Editing a minibinder against phosphoribosylglycinamide formyltransferase

The starting design was a 64-residue, three-helix minibinder that sat against phosphoribosylglycinamide formyltransferase mainly through its first and third helices.

Target sequence: MALHRLRKTCLALPEAEERTTWDAPTFRIRDKIFAMAPGREGPAVWVKAPRGSQAVLIAAAPERFFAPPYVGPKGWVGIRLNAATDWDEVAALVRRSYRLVAPRRLAALVPEEDVSSGRG

Starting binder: QSLSERAEQQMEYLIAELRRRREAGDVDPRVDRRLFRRLEGYARFLMRRGNEDAVENLLLLMPQ

The two are predicted to dock like this:
Amino acid sequence: MALHRLRKTCLALPEAEERTTWDAPTFRIRDKIFAMAPGREGPAVWVKAPRGSQAVLIAAAPERFFAPPYVGPKGWVGIRLNAATDWDEVAALVRRSYRLVAPRRLAALVPEEDVSSGRG
Amino acid sequence: QSLSERAEQQMEYLIAELRRRREAGDVDPRVDRRLFRRLEGYARFLMRRGNEDAVENLLLLMPQ
Repeated sequence: MALHRLRKTCLALPEAEERTTWDAPTFRIRDKIFAMAPGREGPAVWVKAPRGSQAVLIAAAPERFFAPPYVGPKGWVGIRLNAATDWDEVAALVRRSYRLVAPRRLAALVPEEDVSSGRG
Repeated sequence: QSLSERAEQQMEYLIAELRRRREAGDVDPRVDRRLFRRLEGYARFLMRRGNEDAVENLLLLMPQ
């Protein structure tokens, strides 16, 4: 169930492609992963976050956010997905990850919803 | 094939082996530590050459 919504969210981004590797759907821009659904760990998505954001998200809601294995030290954050998931929040975090990973020209097509106000 | 491409292929091979072992229930920490140290070596090599995106992709795909 969650995977269907995740696909719609991720594939709406410019030039985003899905590639399943070892039974894990990965969402990529120019072959760089910006979101991944782990294959066997239950419903979650892993996204890249800027420095400091992982710690804040986990501290604020440890039942929803976690540090994924191996890439947690690099600032990636895991988001647990369930029937109560706030998909506006997931979409914002996916877009933020895309902006961190994508070439600058493509990232510019995806505005940051929360931080672009007041910049004209 | 460049040295970076060969290092990426070696990382892919090692990740596949770690995944196969996990699926098979093989729980030998000596074997796993050796595979992980080899992975770390290739990852460090790629990072020094500026191939950070390739390393990050492969680390995301490590067995859980």

Helix 1 rested Ile15, Ala16 and Arg19 on the target's loop residue Trp22. On helix 3, Leu60 lay against target Ile33, Trp46, Val71 and Trp76, Glu56 paired with target Lys48, and Asn57 hydrogen-bonded to the target's backbone. All structures and outcomes here were predicted rather than measured, so real binding may differ.

The E12Q variant was predicted to perform far worse against the target than the starting design. Binder Glu12, in helix 1, had only grazed target Trp22, yet with glutamine there the binder could not be placed reliably. The edit removed a charge while keeping the size, but that faint contact did not explain so large a loss.

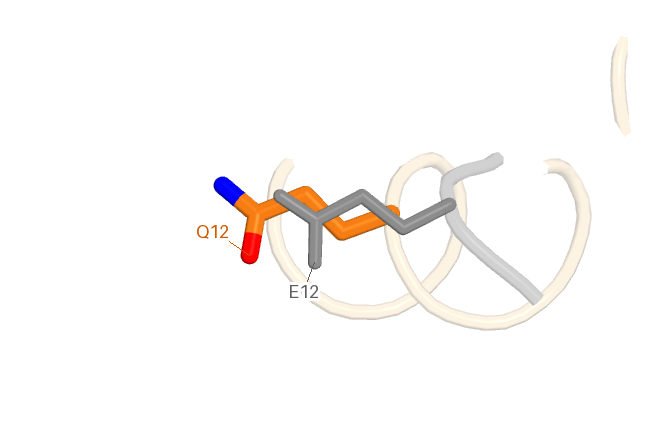
E12Q, with the old side chain gray and the new one orange; target residues, blue in close-ups, are too distant to appear here. Each close-up shows one of several predicted models, with close polar atoms joined by dashes; the description keeps to bonds found in a majority of the models.

Q1M/N57Q pushed predicted binding upward. Binder residue 1 had no lasting contact in either form. In helix 3, Asn57 had hydrogen-bonded to the backbone of target Asp31 and Ile33, while the longer glutamine kept the Ile33 bond and leaned on target Lys32. The binder's tail gained contacts with target Tyr70 and Pro38, though some packing elsewhere was lost. Position 57 seemed the likelier cause, but the edits came together. This became the running best.

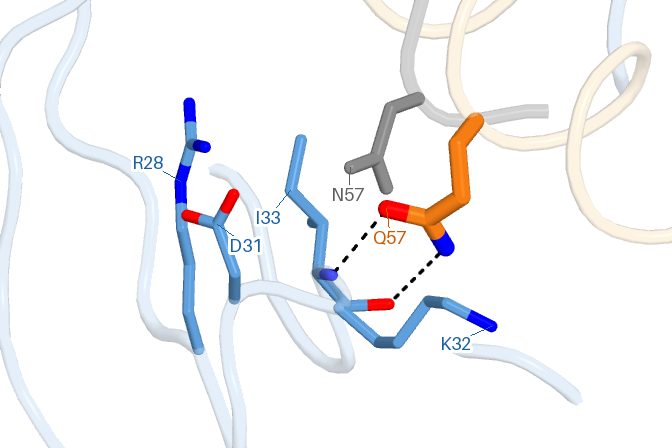
N57Q beside target Arg28, Asp31, Lys32 and Ile33.

The R19K/M62S variant was modelled as engaging the target far less strongly than the running best. Binder Arg19 had rested on target Trp22, and Met62, in the tail, on target Tyr70. With lysine and serine, no dependable binding arrangement emerged. Weakening two contacts with aromatic rings may have been too much, though neither edit could be blamed alone.

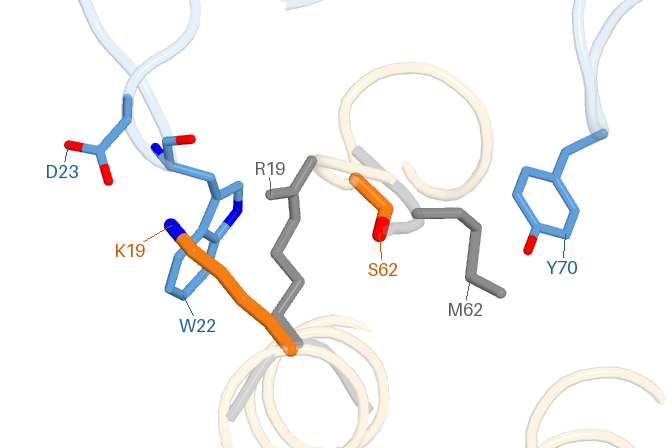
R19K/M62S laid onto the earlier pose, with target Trp22, Asp23 and Tyr70.

The R19H form was expected to outperform the running best. Histidine lay against target Trp22 just as arginine had, so the contacts showed no clear reason. A compact, flat ring may suit the tryptophan better than a long, flexible chain does. The edit was carried forward.

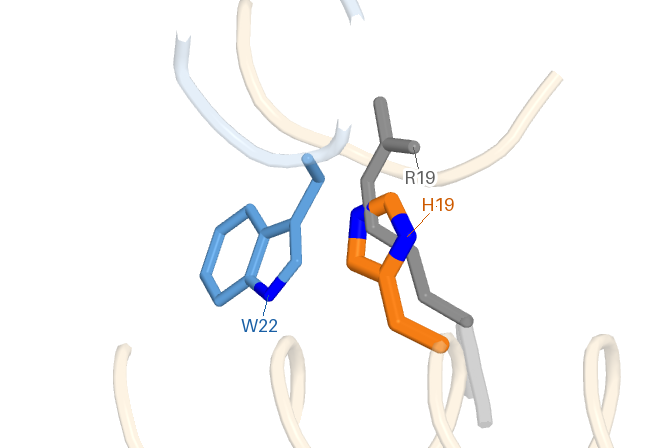
R19H next to target Trp22.

E56A sent computed binding sharply downward. Binder Glu56 had formed a salt bridge with target Lys48, hydrogen-bonded to target Trp76 and lain alongside target Lys74. Alanine held none of these contacts, and the binder shifted position. The glutamate probably anchored helix 3 to this positively charged patch.

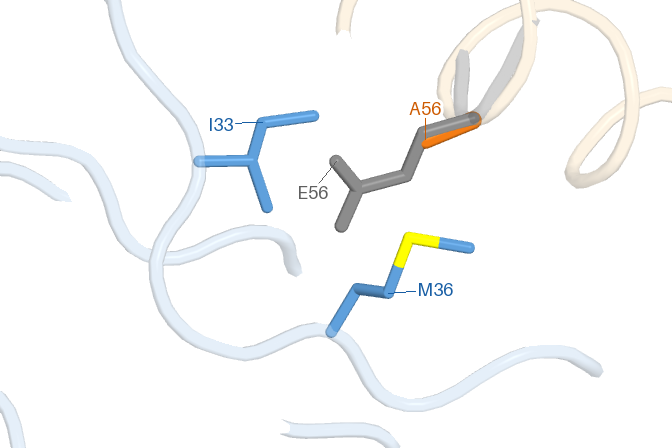
E56A, with the old binder laid onto the new pose near target Ile33 and Met36.

The E17Q variant was predicted to engage the target more strongly than the running best did. Neither side chain at this helix 1 position kept in touch with the target, although binder Leu59 now settled against target Lys74. Any benefit from removing the charge was presumably indirect. The edit joined the running best.

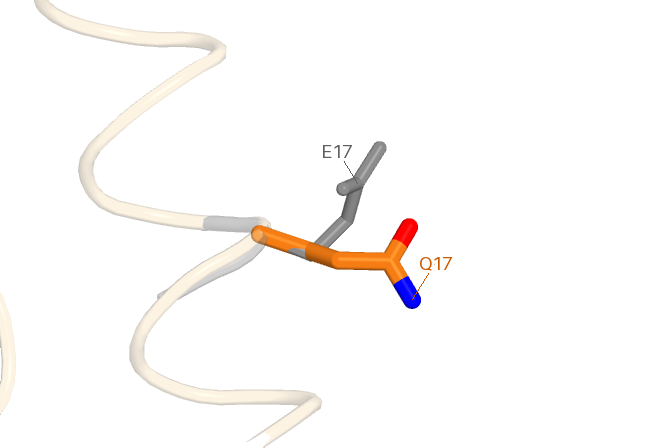
E17Q, with no target residue near enough to draw.

The L39V form performed on a par with the running best in the predictions. This helix 2 position stayed off the target with either residue, and the binder apparently tolerated the smaller hydrophobic side chain. Leucine was kept.

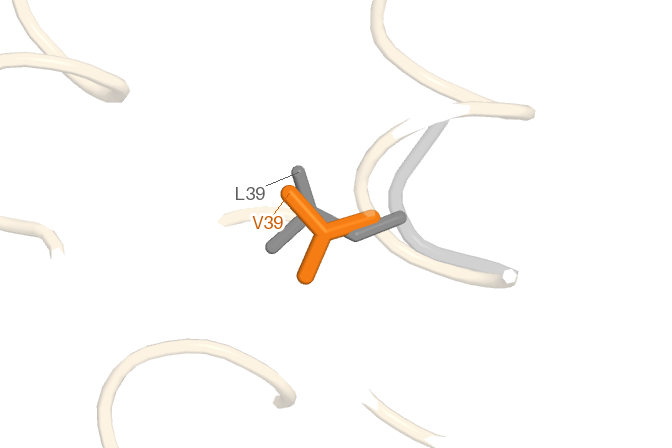
L39V, with no target residue in range.

Basically, N51Y moved predicted binding nowhere. Binder Asn51 sat in the loop before helix 3 without a regular partner on the target, and the larger tyrosine found none either. The edit was not adopted.

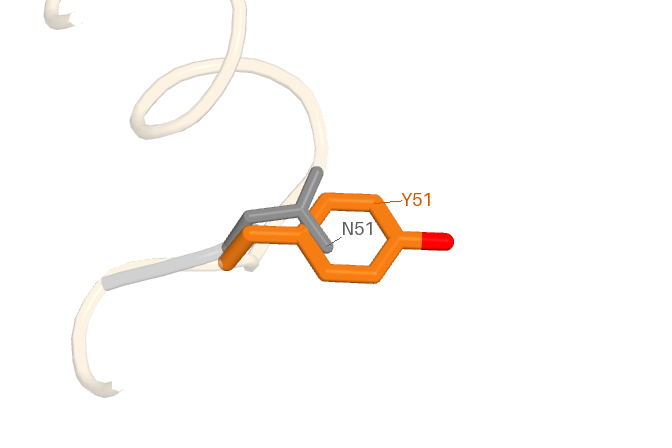
N51Y, with no target residue close enough to show.

The P63Y variant was expected to hold the target far less strongly than the running best. Pro63, in the binder's tail, had only brushed target Tyr70. Tyrosine spread across target Arg40, Glu41, Trp46, Pro69 and Tyr70 and added hydrogen bonds, while binder Leu59 came off target Lys74. The richer contacts did not account for the drop. Proline restricts the backbone, so its value may have been in shaping the tail.

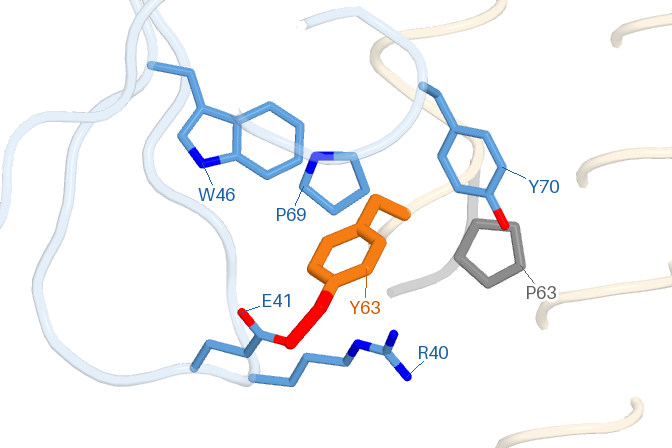
P63Y among target Arg40, Glu41, Trp46, Pro69 and Tyr70.

Against the target, L60V/Q64Y was computed to do worse than the running best. Binder Val60 kept leucine's partners, target Ile33, Val71 and Trp76, and added Met36 and Trp46. At the binder's end, Tyr64 kept target Pro38 and Trp46 and added Arg40 and Pro69. Binder Leu59 lost target Lys74. The shorter valine may have filled the hydrophobic patch less snugly, but its effect could not be separated from the tyrosine's.

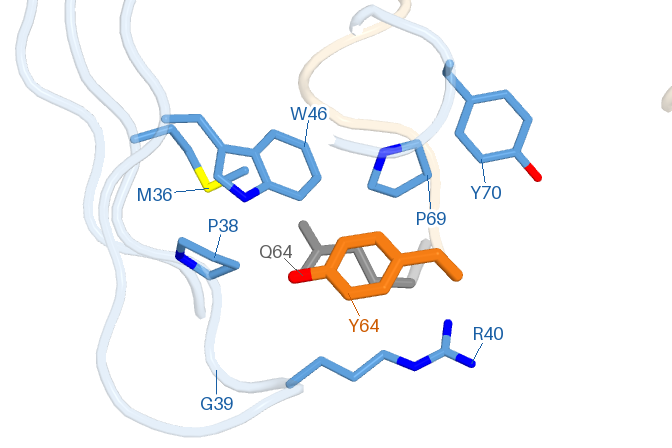
Q64Y with nearby target residues, including Pro38, Arg40, Trp46 and Pro69.

A16I left modelled binding about where it was. Both alanine and isoleucine met target Trp22 from helix 1, and the extra bulk brought no new partner. Binder Leu59 again left target Lys74, suggesting that this contact was not decisive by itself. Alanine stayed.

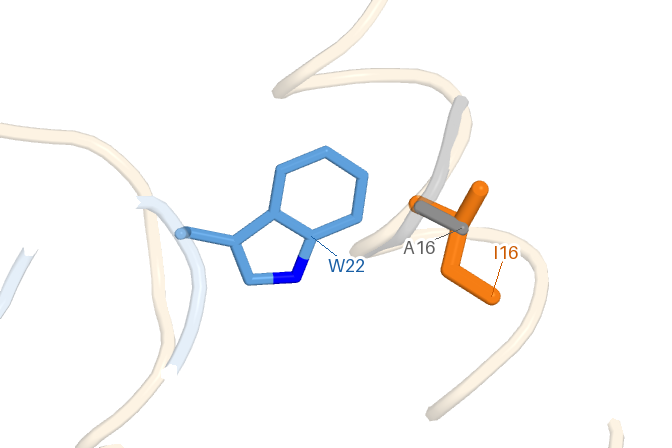
A16I against target Trp22.

The L61S variant was predicted to engage the target less strongly than the running best. Binder Leu61, at the end of helix 3, had nestled against target Thr21 and Ile33, whereas serine only skimmed target Thr21 and Trp22. A small polar side chain probably left this largely nonpolar strand surface poorly covered.

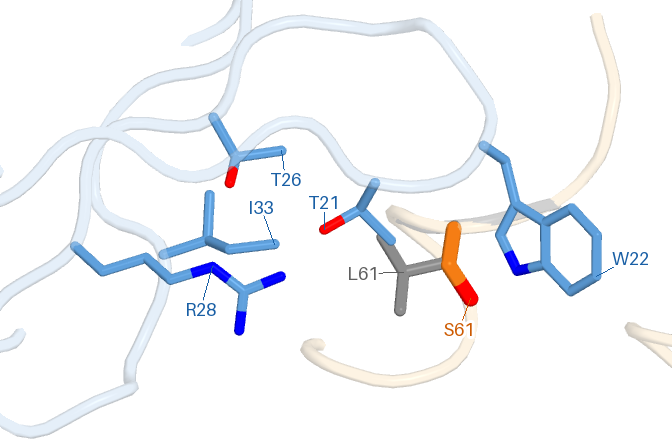
L61S near target Thr21, Trp22, Thr26, Arg28 and Ile33.

The Q57N/Q64P form fell below the running best in predicted binding. Restoring binder Asn57 brought back the hydrogen bond to target Asp31 but gave up that position's packing against target Lys32. Binder Pro64 lost glutamine's hold on target Pro38 and Trp46 and scarcely reached target Tyr70. This fitted a preference for glutamine at 57, although the tail edit could equally have been responsible.

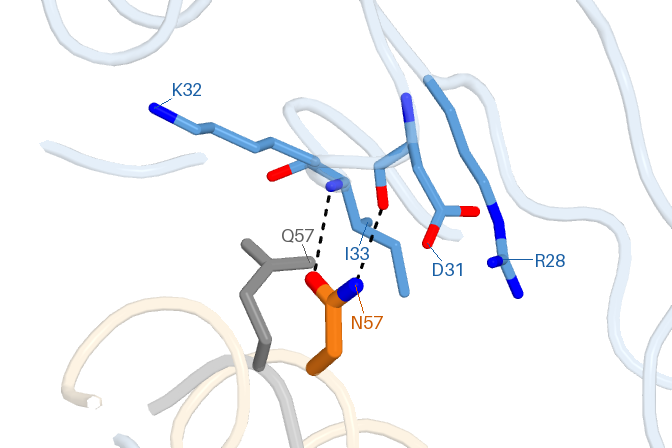
Q57N beside target Arg28, Asp31, Lys32 and Ile33.

D53W/L61T drove expected binding steeply downward. In helix 3, Asp53 had been at the fringe of target Lys48, and Leu61 had covered target Thr21 and Ile33. The variant's placement was too uncertain to read new contacts from. Losing leucine plausibly hurt, as it had with serine, and swapping an acid for bulky tryptophan near a lysine may have added to the cost.

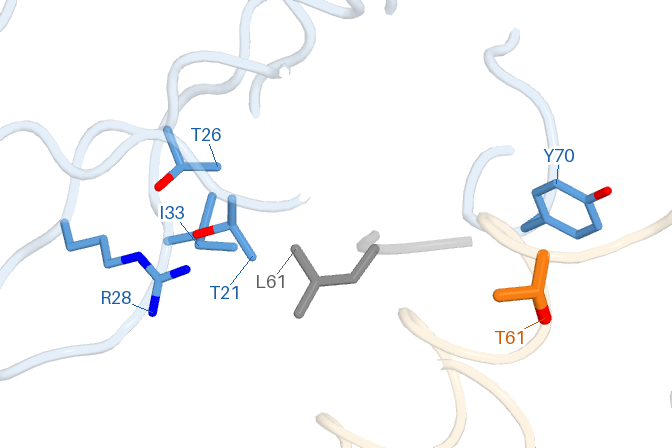
L61T laid onto the earlier pose, with target Thr21, Thr26, Arg28, Ile33 and Tyr70.

The H19L/Q57R variant was modelled as binding much more weakly than the running best. Binder His19 had lain on target Trp22, and binder Gln57 on target Lys32 and Ile33, but afterwards no trustworthy complex was found. Arginine may have been repelled by that lysine, or leucine may have been a poor substitute for a flat group against the tryptophan. Neither edit was tested alone.

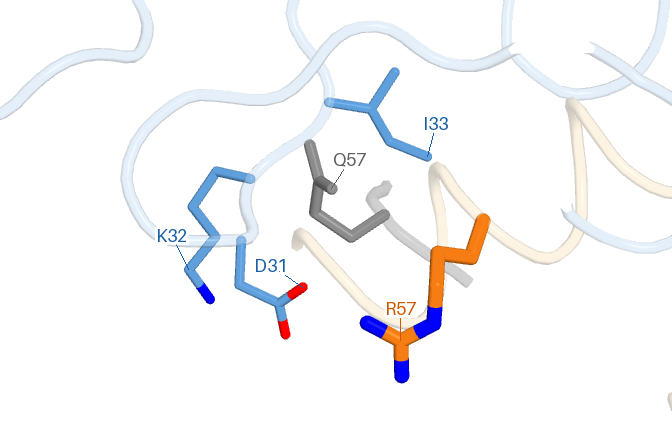
Q57R laid onto the earlier pose, with target Asp31, Lys32 and Ile33.

The V55L/E56D form was predicted to fare worse than the running best. Binder residue 55 made only glancing contact with target Lys74 either way. Binder Asp56 kept the hydrogen bond to target Trp76 but lost the salt bridge to target Lys48, which binder Asp53 picked up. Aspartate is one carbon shorter than glutamate, so reach probably mattered as well as charge, though V55L may have contributed.

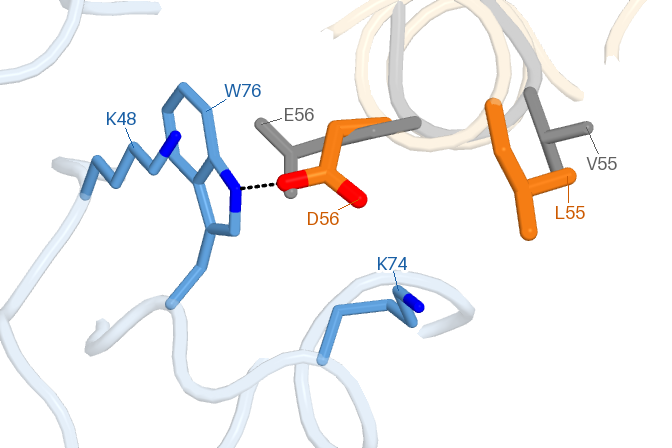
V55L/E56D with target Lys48, Lys74 and Trp76.

The best design overall carried Q1M/E17Q/R19H/N57Q. It was predicted to bind far better than the start, with a confidently modelled interface.

Final binder: MSLSERAEQQMEYLIAQLHRRREAGDVDPRVDRRLFRRLEGYARFLMRRGNEDAVEQLLLLMPQ

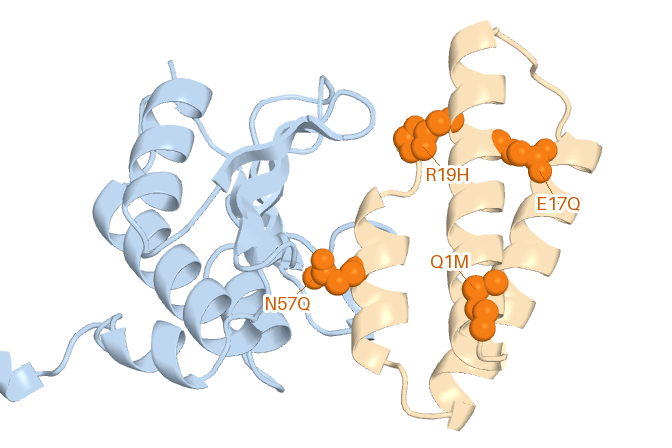
The final complex, with the target pale blue, the binder pale orange and the side chains that differ from the start as orange spheres.

For this target, the predictions favored an interface carried by binder helix 3. The clearest preferences were glutamate at 56, long enough to reach both target Lys48 and Trp76, and a hydrophobic leucine at 61 over target Thr21 and Ile33. Leucine at 60, against target Ile33, Val71 and Trp76, and neutral glutamine at 57, bonding to the target's backbone, were also favored, though only on the evidence of paired edits.

On helix 1, the predictions preferred histidine at 19 against target Trp22 and accepted alanine or isoleucine at 16. They also favored glutamate at 12 and glutamine at 17, despite little or no direct contact. The preferred tail kept Met62 on target Tyr70, proline at 63, and Gln64 on target Pro38 and Trp46.

The things to avoid in the binder, by these predictions, were neutralizing Glu12, trimming Glu56, making position 61 small and polar, and possibly placing a positive charge at 57. Variants with tyrosine in the tail touched more of the target yet were predicted to bind less well, so added contact alone was a poor guide.